The starting design is an 87-residue helical minibinder that lays its first two helices against the sigma-54 factor interaction domain of HyfR, a DNA-binding transcriptional activator from Escherichia coli. All structures and binding effects described here are computed predictions rather than measurements.

Target sequence: IIYQSQAMEDLLQQVDIVAKSDSTVLICGETGTGKEVIARAIHQLSPRRDKPLVKINCAAIPASLLESELFGHDKGAFTGAINTHRGRFEIADGGTLFLDEIGDLPLELQPKLLRVLQEREIERLGGSRTIPVNVRVIAATNRDLWQMVEDRQFRSDLFYRLNVFPLELPPLRDRPEDIPLLAKHFTQKMARHMNRAIDAIPTEALRQLMSWDWPGNVRELENVIERAVL

Starting design: QSSNRTAREARELLGDQFSQFAEIYSAVLEETGDLELANKALEKFADNLAKHFSEEEIEAFIESDDDFDTEEAKAILRAVLEYLRSQ

Predicted starting complex, target first:
Amino acid sequence: IIYQSQAMEDLLQQVDIVAKSDSTVLICGETGTGKEVIARAIHQLSPRRDKPLVKINCAAIPASLLESELFGHDKGAFTGAINTHRGRFEIADGGTLFLDEIGDLPLELQPKLLRVLQEREIERLGGSRTIPVNVRVIAATNRDLWQMVEDRQFRSDLFYRLNVFPLELPPLRDRPEDIPLLAKHFTQKMARHMNRAIDAIPTEALRQLMSWDWPGNVRELENVIERAVL
Amino acid sequence: QSSNRTAREARELLGDQFSQFAEIYSAVLEETGDLELANKALEKFADNLAKHFSEEEIEAFIESDDDFDTEEAKAILRAVLEYLRSQ
Repeated sequence: IIYQSQAMEDLLQQVDIVAKSDSTVLICGETGTGKEVIARAIHQLSPRRDKPLVKINCAAIPASLLESELFGHDKGAFTGAINTHRGRFEIADGGTLFLDEIGDLPLELQPKLLRVLQEREIERLGGSRTIPVNVRVIAATNRDLWQMVEDRQFRSDLFYRLNVFPLELPPLRDRPEDIPLLAKHFTQKMARHMNRAIDAIPTEALRQLMSWDWPGNVRELENVIERAVL
Repeated sequence: QSSNRTAREARELLGDQFSQFAEIYSAVLEETGDLELANKALEKFADNLAKHFSEEEIEAFIESDDDFDTEEAKAILRAVLEYLRSQ
């Protein structure tokens, strides 16, 4: 993790604190700030570091497929369910499950997630038996979950289960001291990819980069540097 | 929002919150022995808790003679309340 800002140092101290336990973690931050990198760091610093880290993006998959991806299904659970399918909770058993964009989890699935967090067991779609699972959950969102609770788009009980020790990833514009380091890193990464030396970034260009709002955060900076090098 | 729940519901939510934080607090002390770091974590937890629970709800939970608390958890509860009262 590349940083020199106090905001990132404070965040990484909190990462080190929370990683030691099996407690559920909520990572908040704008798109492109590196929430997945923080989730990986938590796993690597945890007692489960040698176990699977399984990922799923709640926003990327339609609700009907998401339910089966998370919890699995038994043969015949729906049209096209030809085989029994193990969900991400079963695959992650003993390890860690990263739930990206938890704010996009359909309301009807939230009670099932809460039950897993509380009871450490799942049921497959179309199945009737419970399956014990031992999974550490790390959730991430770019949405204001409390506002969603007030708007009845997110369950309050699930919110409180996730929001014990929230981690706040600062937007890139609030960590401008890190921009020169990140820009240098991405330039060197491109130089290795192209197998050639690339000149240092001019001071004037760095000043311009540091003054930008970066709505796409670190991801946007990476794309801008890649375009400039090519 | 917080005012729409029963006292029983608040106690259940607070019990879960404190149980999870107690695990974090204990892990920090076991791994580092750094009480100052553990107390920084406690202050963050307390500040976050106060955003969603009233002082009355927190005090009522701490003063209850419930079966959910260990002596370590009770020490953490008292420290949280002491911190919040100092604010």

The binder's F21, I24, V28, A41 and F45 cover a hydrophobic patch formed by target I17, V164 and F165. Beside it, binder Q17, K44 and N48 hydrogen-bond to the target backbone between Y160 and P166. Helix 1 also runs past target K20, S21 and S23, while binder H52, on helix 2, rests against the target's aromatic W146, F159 and Y160. This design is the first baseline, and each mutant is built on and compared with the baseline of the moment.

The first mutant is L13V+A27S+K40L. On helix 1, L13 touches target Y160 and A27 touches target K20 and S21, while K40 on helix 2 grazes target Q13. The set is predicted to be harmless, with no gain, so the baseline stays. All three new side chains keep the same partners, and target R161 trades its salt bridge with binder D16 for a hydrogen bond with binder Q20. Serine is probably small enough to fit where alanine does.

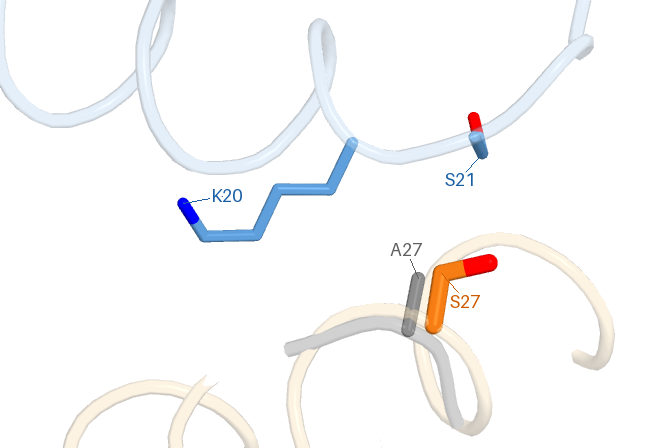
A27S beside target K20 and S21, with the old side chain in gray, the new one in orange and target residues in blue. The close-ups each come from a single predicted structure, whose polar contacts are dashed; the text follows the consensus of the predictions, so the two can differ.

D16Q+E23H+H52V changes an aspartate salt-bridged to target R161, a glutamate near the like-charged target D22, and the histidine on the aromatic cluster. It comes out far behind in the prediction. Binder V52 still reaches all three rings, but Q16 and H23 make only glancing contacts, and Q17 loses its bond to the target N163 backbone. The lost polar contacts and a smaller side chain at 52 may both contribute.

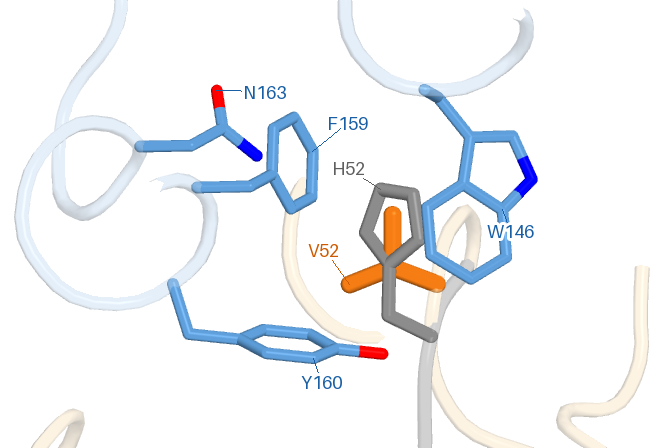
H52V among target W146, F159, Y160 and N163.

Q17F+Q20Y+V28M lies along helix 1, where Q17 bonds to the backbone of target Y160 and N163, Q20 meets target S23, R161 and V164, and V28 touches target I17. The mutant is expected to reduce affinity sharply. Binder Y20 adds a hydrogen bond to target R161 and binder M28 keeps its partner, but F17 can only lean on target Y160 and V164. Losing both backbone bonds is a plausible cost, as is lost hydrophobic contact at binder I24 and F45.

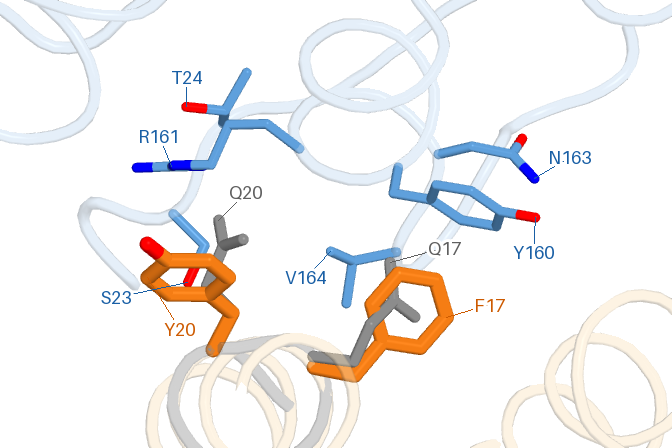
Q20Y and Q17F with target S23, Y160, R161, N163 and V164.

E23D+L37K+K44H shortens the acid near target D22 and alters two helix 2 residues. L37 touches target Q13 and I17, and K44 lies on target Q14 and F165 while bonding to the P166 backbone. The mutant comes out level in the prediction and is not kept. Binder K37 forms a salt bridge with target D16, and binder H44 retains the lysine's contacts and adds a hydrogen bond to target Q14. The extra polar contacts bring no evident net benefit.

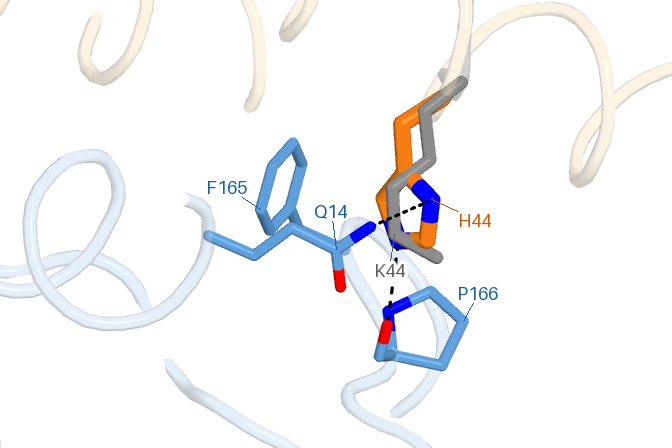
K44H against target Q14, F165 and P166.

I24L+A27Q+K40D replaces the isoleucine on target S23 and F165, the alanine on target K20 and S21, and the lysine near target Q13. It is predicted to be very damaging. Binder L24 keeps the same partners and Q27 bonds to the target D22 backbone, but binder Q17, V28 and L37 each lose a contact. Such scattered losses suggest that a different shape at 24 or more bulk at 27 shifts the helices.

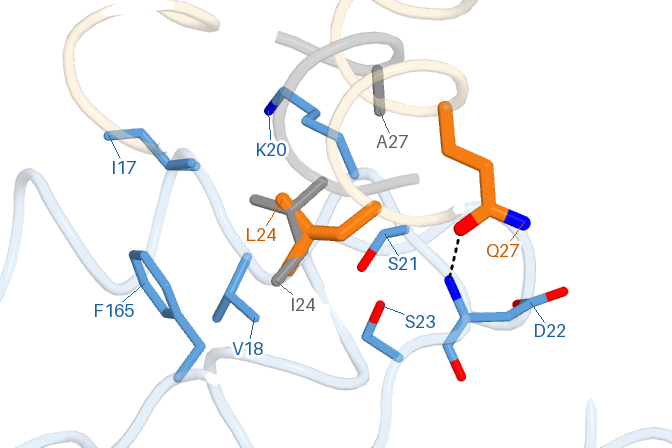
I24L and A27Q with target I17, K20, S21, D22, S23 and F165.

In V28Y+F45W+N48H, the original valine touches target I17, the phenylalanine touches target V164, and the asparagine bonds to the target N163 backbone and rests on P166. These mutations are predicted to be tolerated, leaving the baseline unchanged. Binder Y28 spans target D16 and I17, and binder H48 preserves the backbone bond, while W45 only brushes target V164. Small gains and losses may cancel.

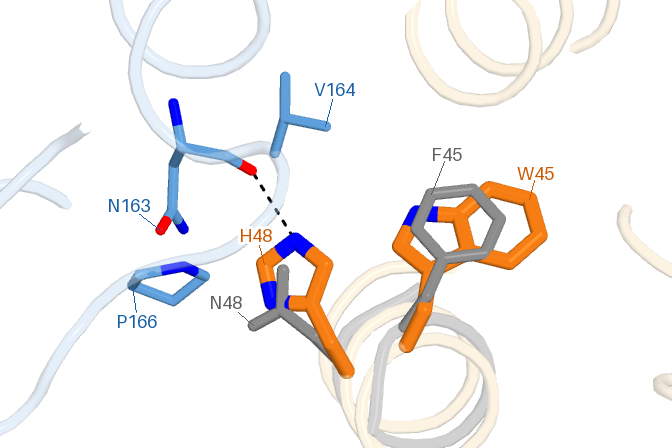
N48H and F45W near target N163, V164 and P166.

E23D+K44H+H52Y revisits the acid near target D22, the lysine on target Q14, F165 and P166, and the histidine on the aromatic cluster. It is predicted to be helpful and becomes the baseline. Binder Y52 contacts the same three rings, H44 again bonds to target Q14, and binder N48 gains a bond to target N163. Since E23D+K44H gives no gain alongside L37K, the larger ring at 52 is the likeliest contributor, although retaining L37 could also matter.

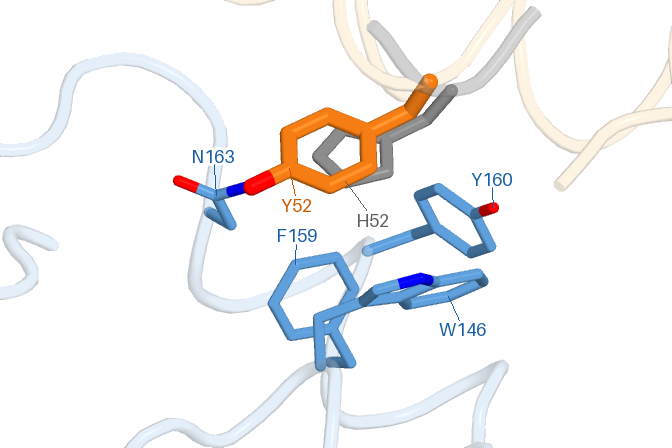
H52Y among target W146, F159, Y160 and N163.

Q1H+K40T+H44I alters the terminal residue on target W146, the lysine skimming target Q13, and the histidine bonded to target Q14 and P166. The prediction rates it harmless but no better, and it is set aside. Binder H1 and T40 behave like their predecessors, while I44 gives up both hydrogen bonds yet stays against target Q14 and F165. Covering that surface may matter more than bonding to it.

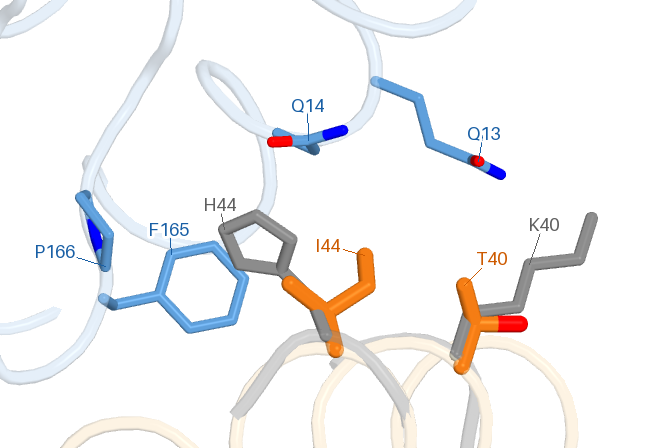
H44I and K40T with target Q13, Q14, F165 and P166.

A27E+K40S+Y52H changes the alanine facing target K20 and S21 and the lysine near target Q13, and returns histidine to the aromatic cluster. It falls far behind in the prediction. Binder E27 and H52 keep their positions' partners and S40 bonds to target Q13, but the backbone of binder Q20 releases target S23. Crowding at 27 and the smaller ring at 52 are both reasonable suspects.

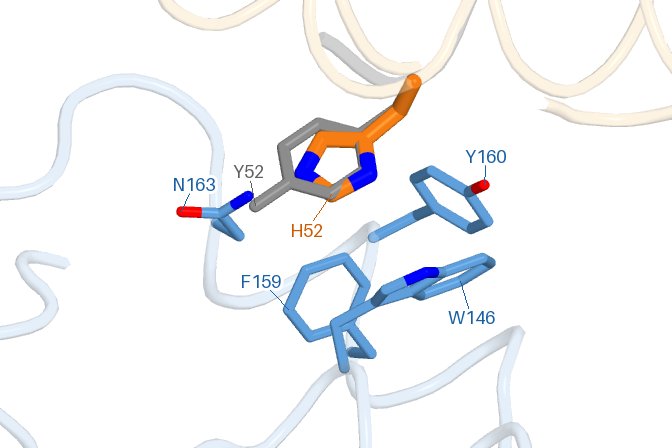
Y52H beside target W146, F159, Y160 and N163.

D23R+A27F+V28A affects neighboring turns of helix 1, where D23 skims target S21 and S23, the alanine meets target K20 and S21, and the valine covers target I17. A large drop in affinity is expected. Binder R23 finds no stable partner, F27 keeps the alanine's neighbors, and A28 hardly reaches target I17. The bond to target S23 disappears again, as it might if a large residue at 27 props the helix away.

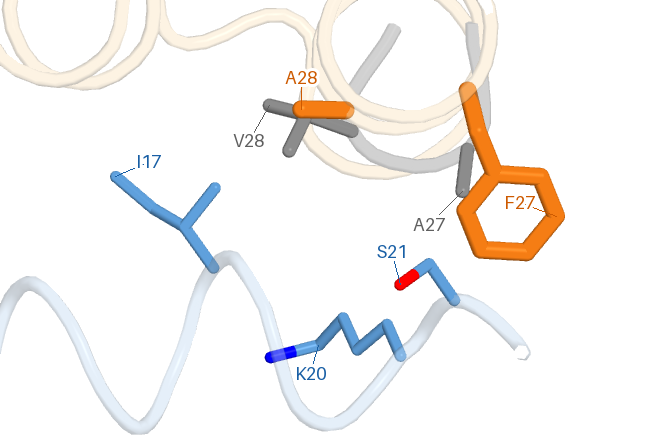
A27F and V28A with target I17, K20 and S21.

E31N+F45W+N48W replaces the glutamate on target K20, the phenylalanine on target V164, and the asparagine bonded to target N163. It is predicted to be severely harmful. Binder W48 spreads over target Y160, N163 and P166 and still bonds to N163, but no longer to its backbone. Binder Q17 and Q20 also lose hydrogen bonds. Because F45W is tolerated alongside H48, excess bulk at 48 seems the likelier cause, though E31N is not excluded.

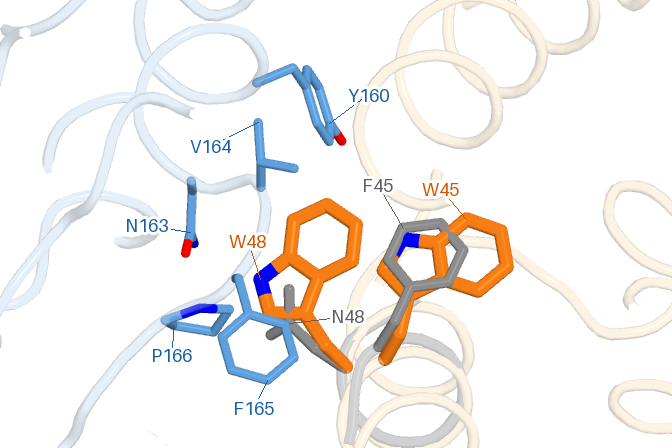
N48W and F45W with target Y160, N163, V164, F165 and P166.

E31D+H44N+F68D changes the glutamate on target K20, the histidine on target Q14, F165 and P166, and a loop residue with no lasting target contact. It comes out behind in the prediction. Binder D31 makes a salt bridge with target K20, but binder N44 retains only target F165. Reduced coverage at 44 could explain the result, as could an effect of F68D on the binder's own fold.

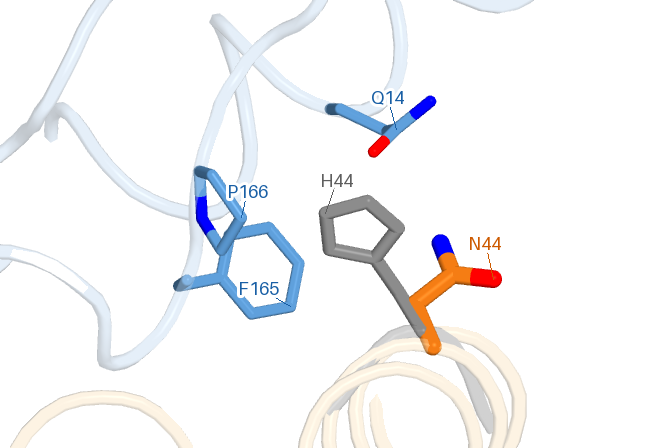
H44N beside target Q14, F165 and P166.

S2R+D16Y+A41G involves a loop serine free of the target, the aspartate paired with target R161, and a helix 2 alanine on target I17 and F165. It is predicted to be slightly advantageous and is carried forward. Binder Y16 lies against target R161 and V164, while binder R2 grazes target W146 and binder G41 largely withdraws from its partners. The tyrosine's broad face may repay the lost salt bridge, and binder I24 now reaches target I17, but no single mutation can be credited.

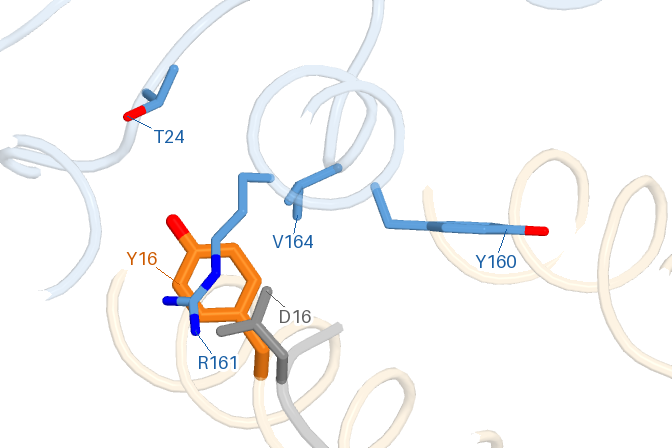
D16Y with target T24, Y160, R161 and V164.

L13H+Q20E+E31S replaces the leucine on target Y160, the glutamine on target S23 and V164, and the glutamate now salt-bridged to target K20. Predicted affinity is essentially unchanged, and the baseline holds. Binder H13 touches target D157 and Y160 and bonds to R161, while binder E20 keeps the glutamine's contacts. Binder S31 loses the salt bridge, which may offset any gain.

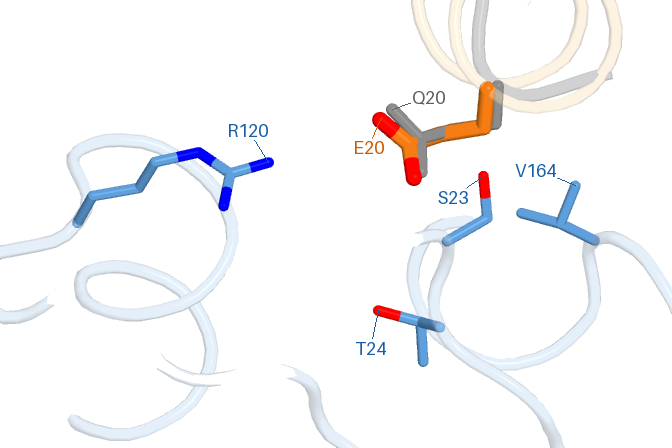
Q20E near target S23, T24, R120 and V164.

Q20E+E31S+D69A repeats the mutations facing target S23, V164 and K20, and adds one at a loop aspartate that has no stable target partner. It is predicted to be tolerated and is not adopted. Binder E20 makes an additional hydrogen bond to target S23, while binder S31 and T32 lose most or all contact with target K20. Again, a gain at one part of helix 1 may balance a loss at another.

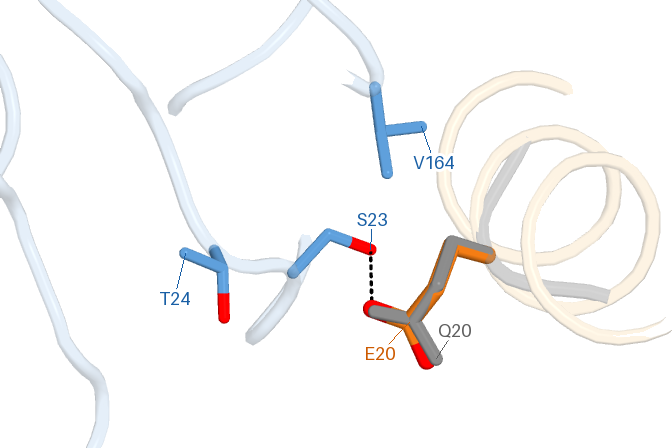
Q20E with target S23, T24 and V164.

L13F+Q17N+R85K changes the leucine on target Y160, the glutamine bonded to the backbone of target Y160 and N163, and a helix 4 arginine outside the interface. The prediction is neutral, so the baseline remains. Binder F13 extends to target D157, and the shorter binder N17 keeps the bond to target Y160 and the contact with V164. An amide that retains part of the backbone bonding apparently suffices here.

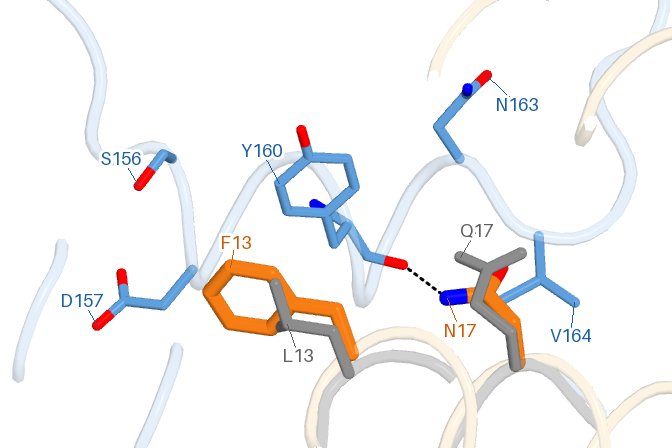
Q17N and L13F with target D157, Y160, N163 and V164.

L13H+Q20E+L77G combines the mutations facing target Y160, S23 and V164 with one at a helix 4 leucine that has no regular target contact. It comes out slightly ahead in the prediction and becomes the baseline. Binder H13 touches target D157 and Y160, binder E20 adds a bond to target S23, and binder S3 gains one to target Y160. The same pair is neutral with E31S, so keeping E31 may let a small benefit show. The contacts do not explain any part played by L77G.

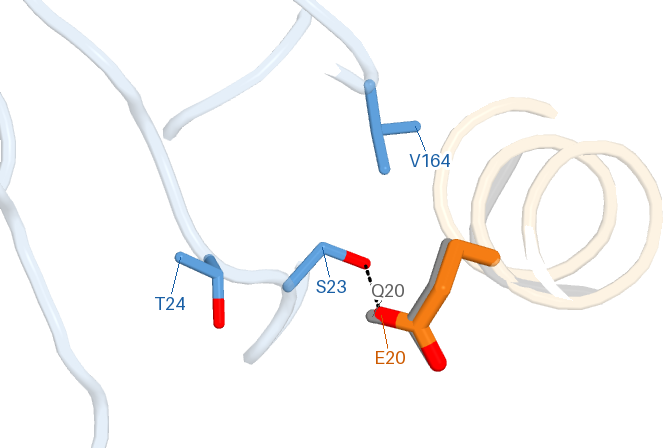
Q20E beside target S23, T24 and V164.

In S3F+I24Y+N48H, the serine being replaced contacts target W146 and Y160, the isoleucine nestles among target I17, V18, S23 and F165, and the asparagine bonds to target N163. The mutant is expected to reduce affinity greatly. Binder H48 keeps the asparagine's contacts, but F3 loses the bond to target Y160, and binder Y24 and E20 lose their hold on target S23. Binder F21 also leaves target F165, suggesting that tyrosine is too large for the space at 24.

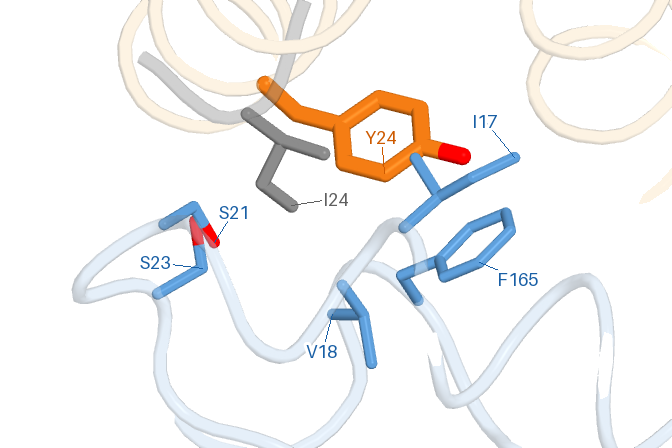
I24Y among target I17, V18, S21, S23 and F165.

Y16D+A27Y+Y52W changes the tyrosine on target R161 and V164, the alanine on target K20 and S21, and the tyrosine on target W146 and F159. It is predicted to be harmful. Binder Y27 and W52 keep the same partners, but binder D16 merely grazes target Q118, and binder S3 loses its contacts. Lost coverage at 16 and crowding at 27 are plausible causes, leaving the effect of tryptophan at 52 unresolved.

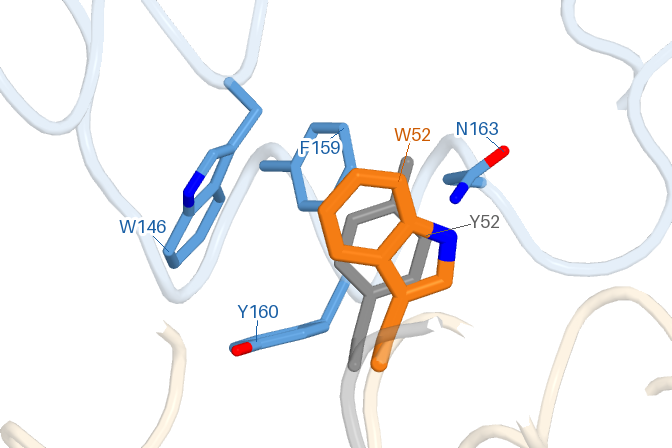
Y52W with target W146, F159, Y160 and N163.

The best design overall is the baseline carrying S2R+L13H+D16Y+Q20E+E23D+A41G+K44H+H52Y+L77G. It comes out far ahead of the starting design in the prediction, and its interface is modelled with confidence.

Final design: QRSNRTAREAREHLGYQFSEFADIYSAVLEETGDLELANKGLEHFADNLAKYFSEEEIEAFIESDDDFDTEEAKAIGRAVLEYLRSQ

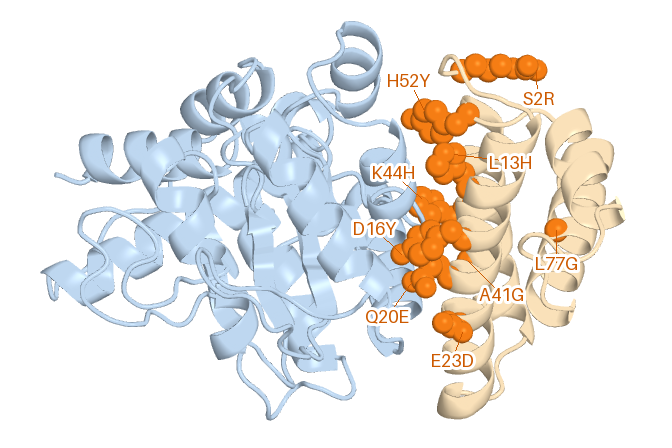
The whole final complex, with the target in pale blue, the binder in pale orange and side chains that differ from the start as orange spheres.

The predictions favor a binder that covers target I17, V164 and F165 with closely fitting hydrophobic side chains, here F21, I24, V28, L37 and F45. They also favor tyrosine at binder position 52, against target W146 and F159, and more tentatively at 16, against target R161 and V164. Position 44 appears to need a side chain that covers both target Q14 and F165, as histidine, lysine and isoleucine do. Because the mutations come in groups, these preferences are inferences.

Around that core, the predictions favor polar residues that hold the target's loops: an amide at 17, asparagine or histidine at 48 for the target N163 backbone, and glutamate or glutamine at 20, with its own backbone bonded to target S23. Position 13 accepts several side chains, while 27 fares best with alanine or serine. The changes to avoid are those that accompany predicted losses: larger residues at 27, leucine or tyrosine in place of I24, phenylalanine at 17, asparagine at 44, tryptophan at 48 and valine at 52.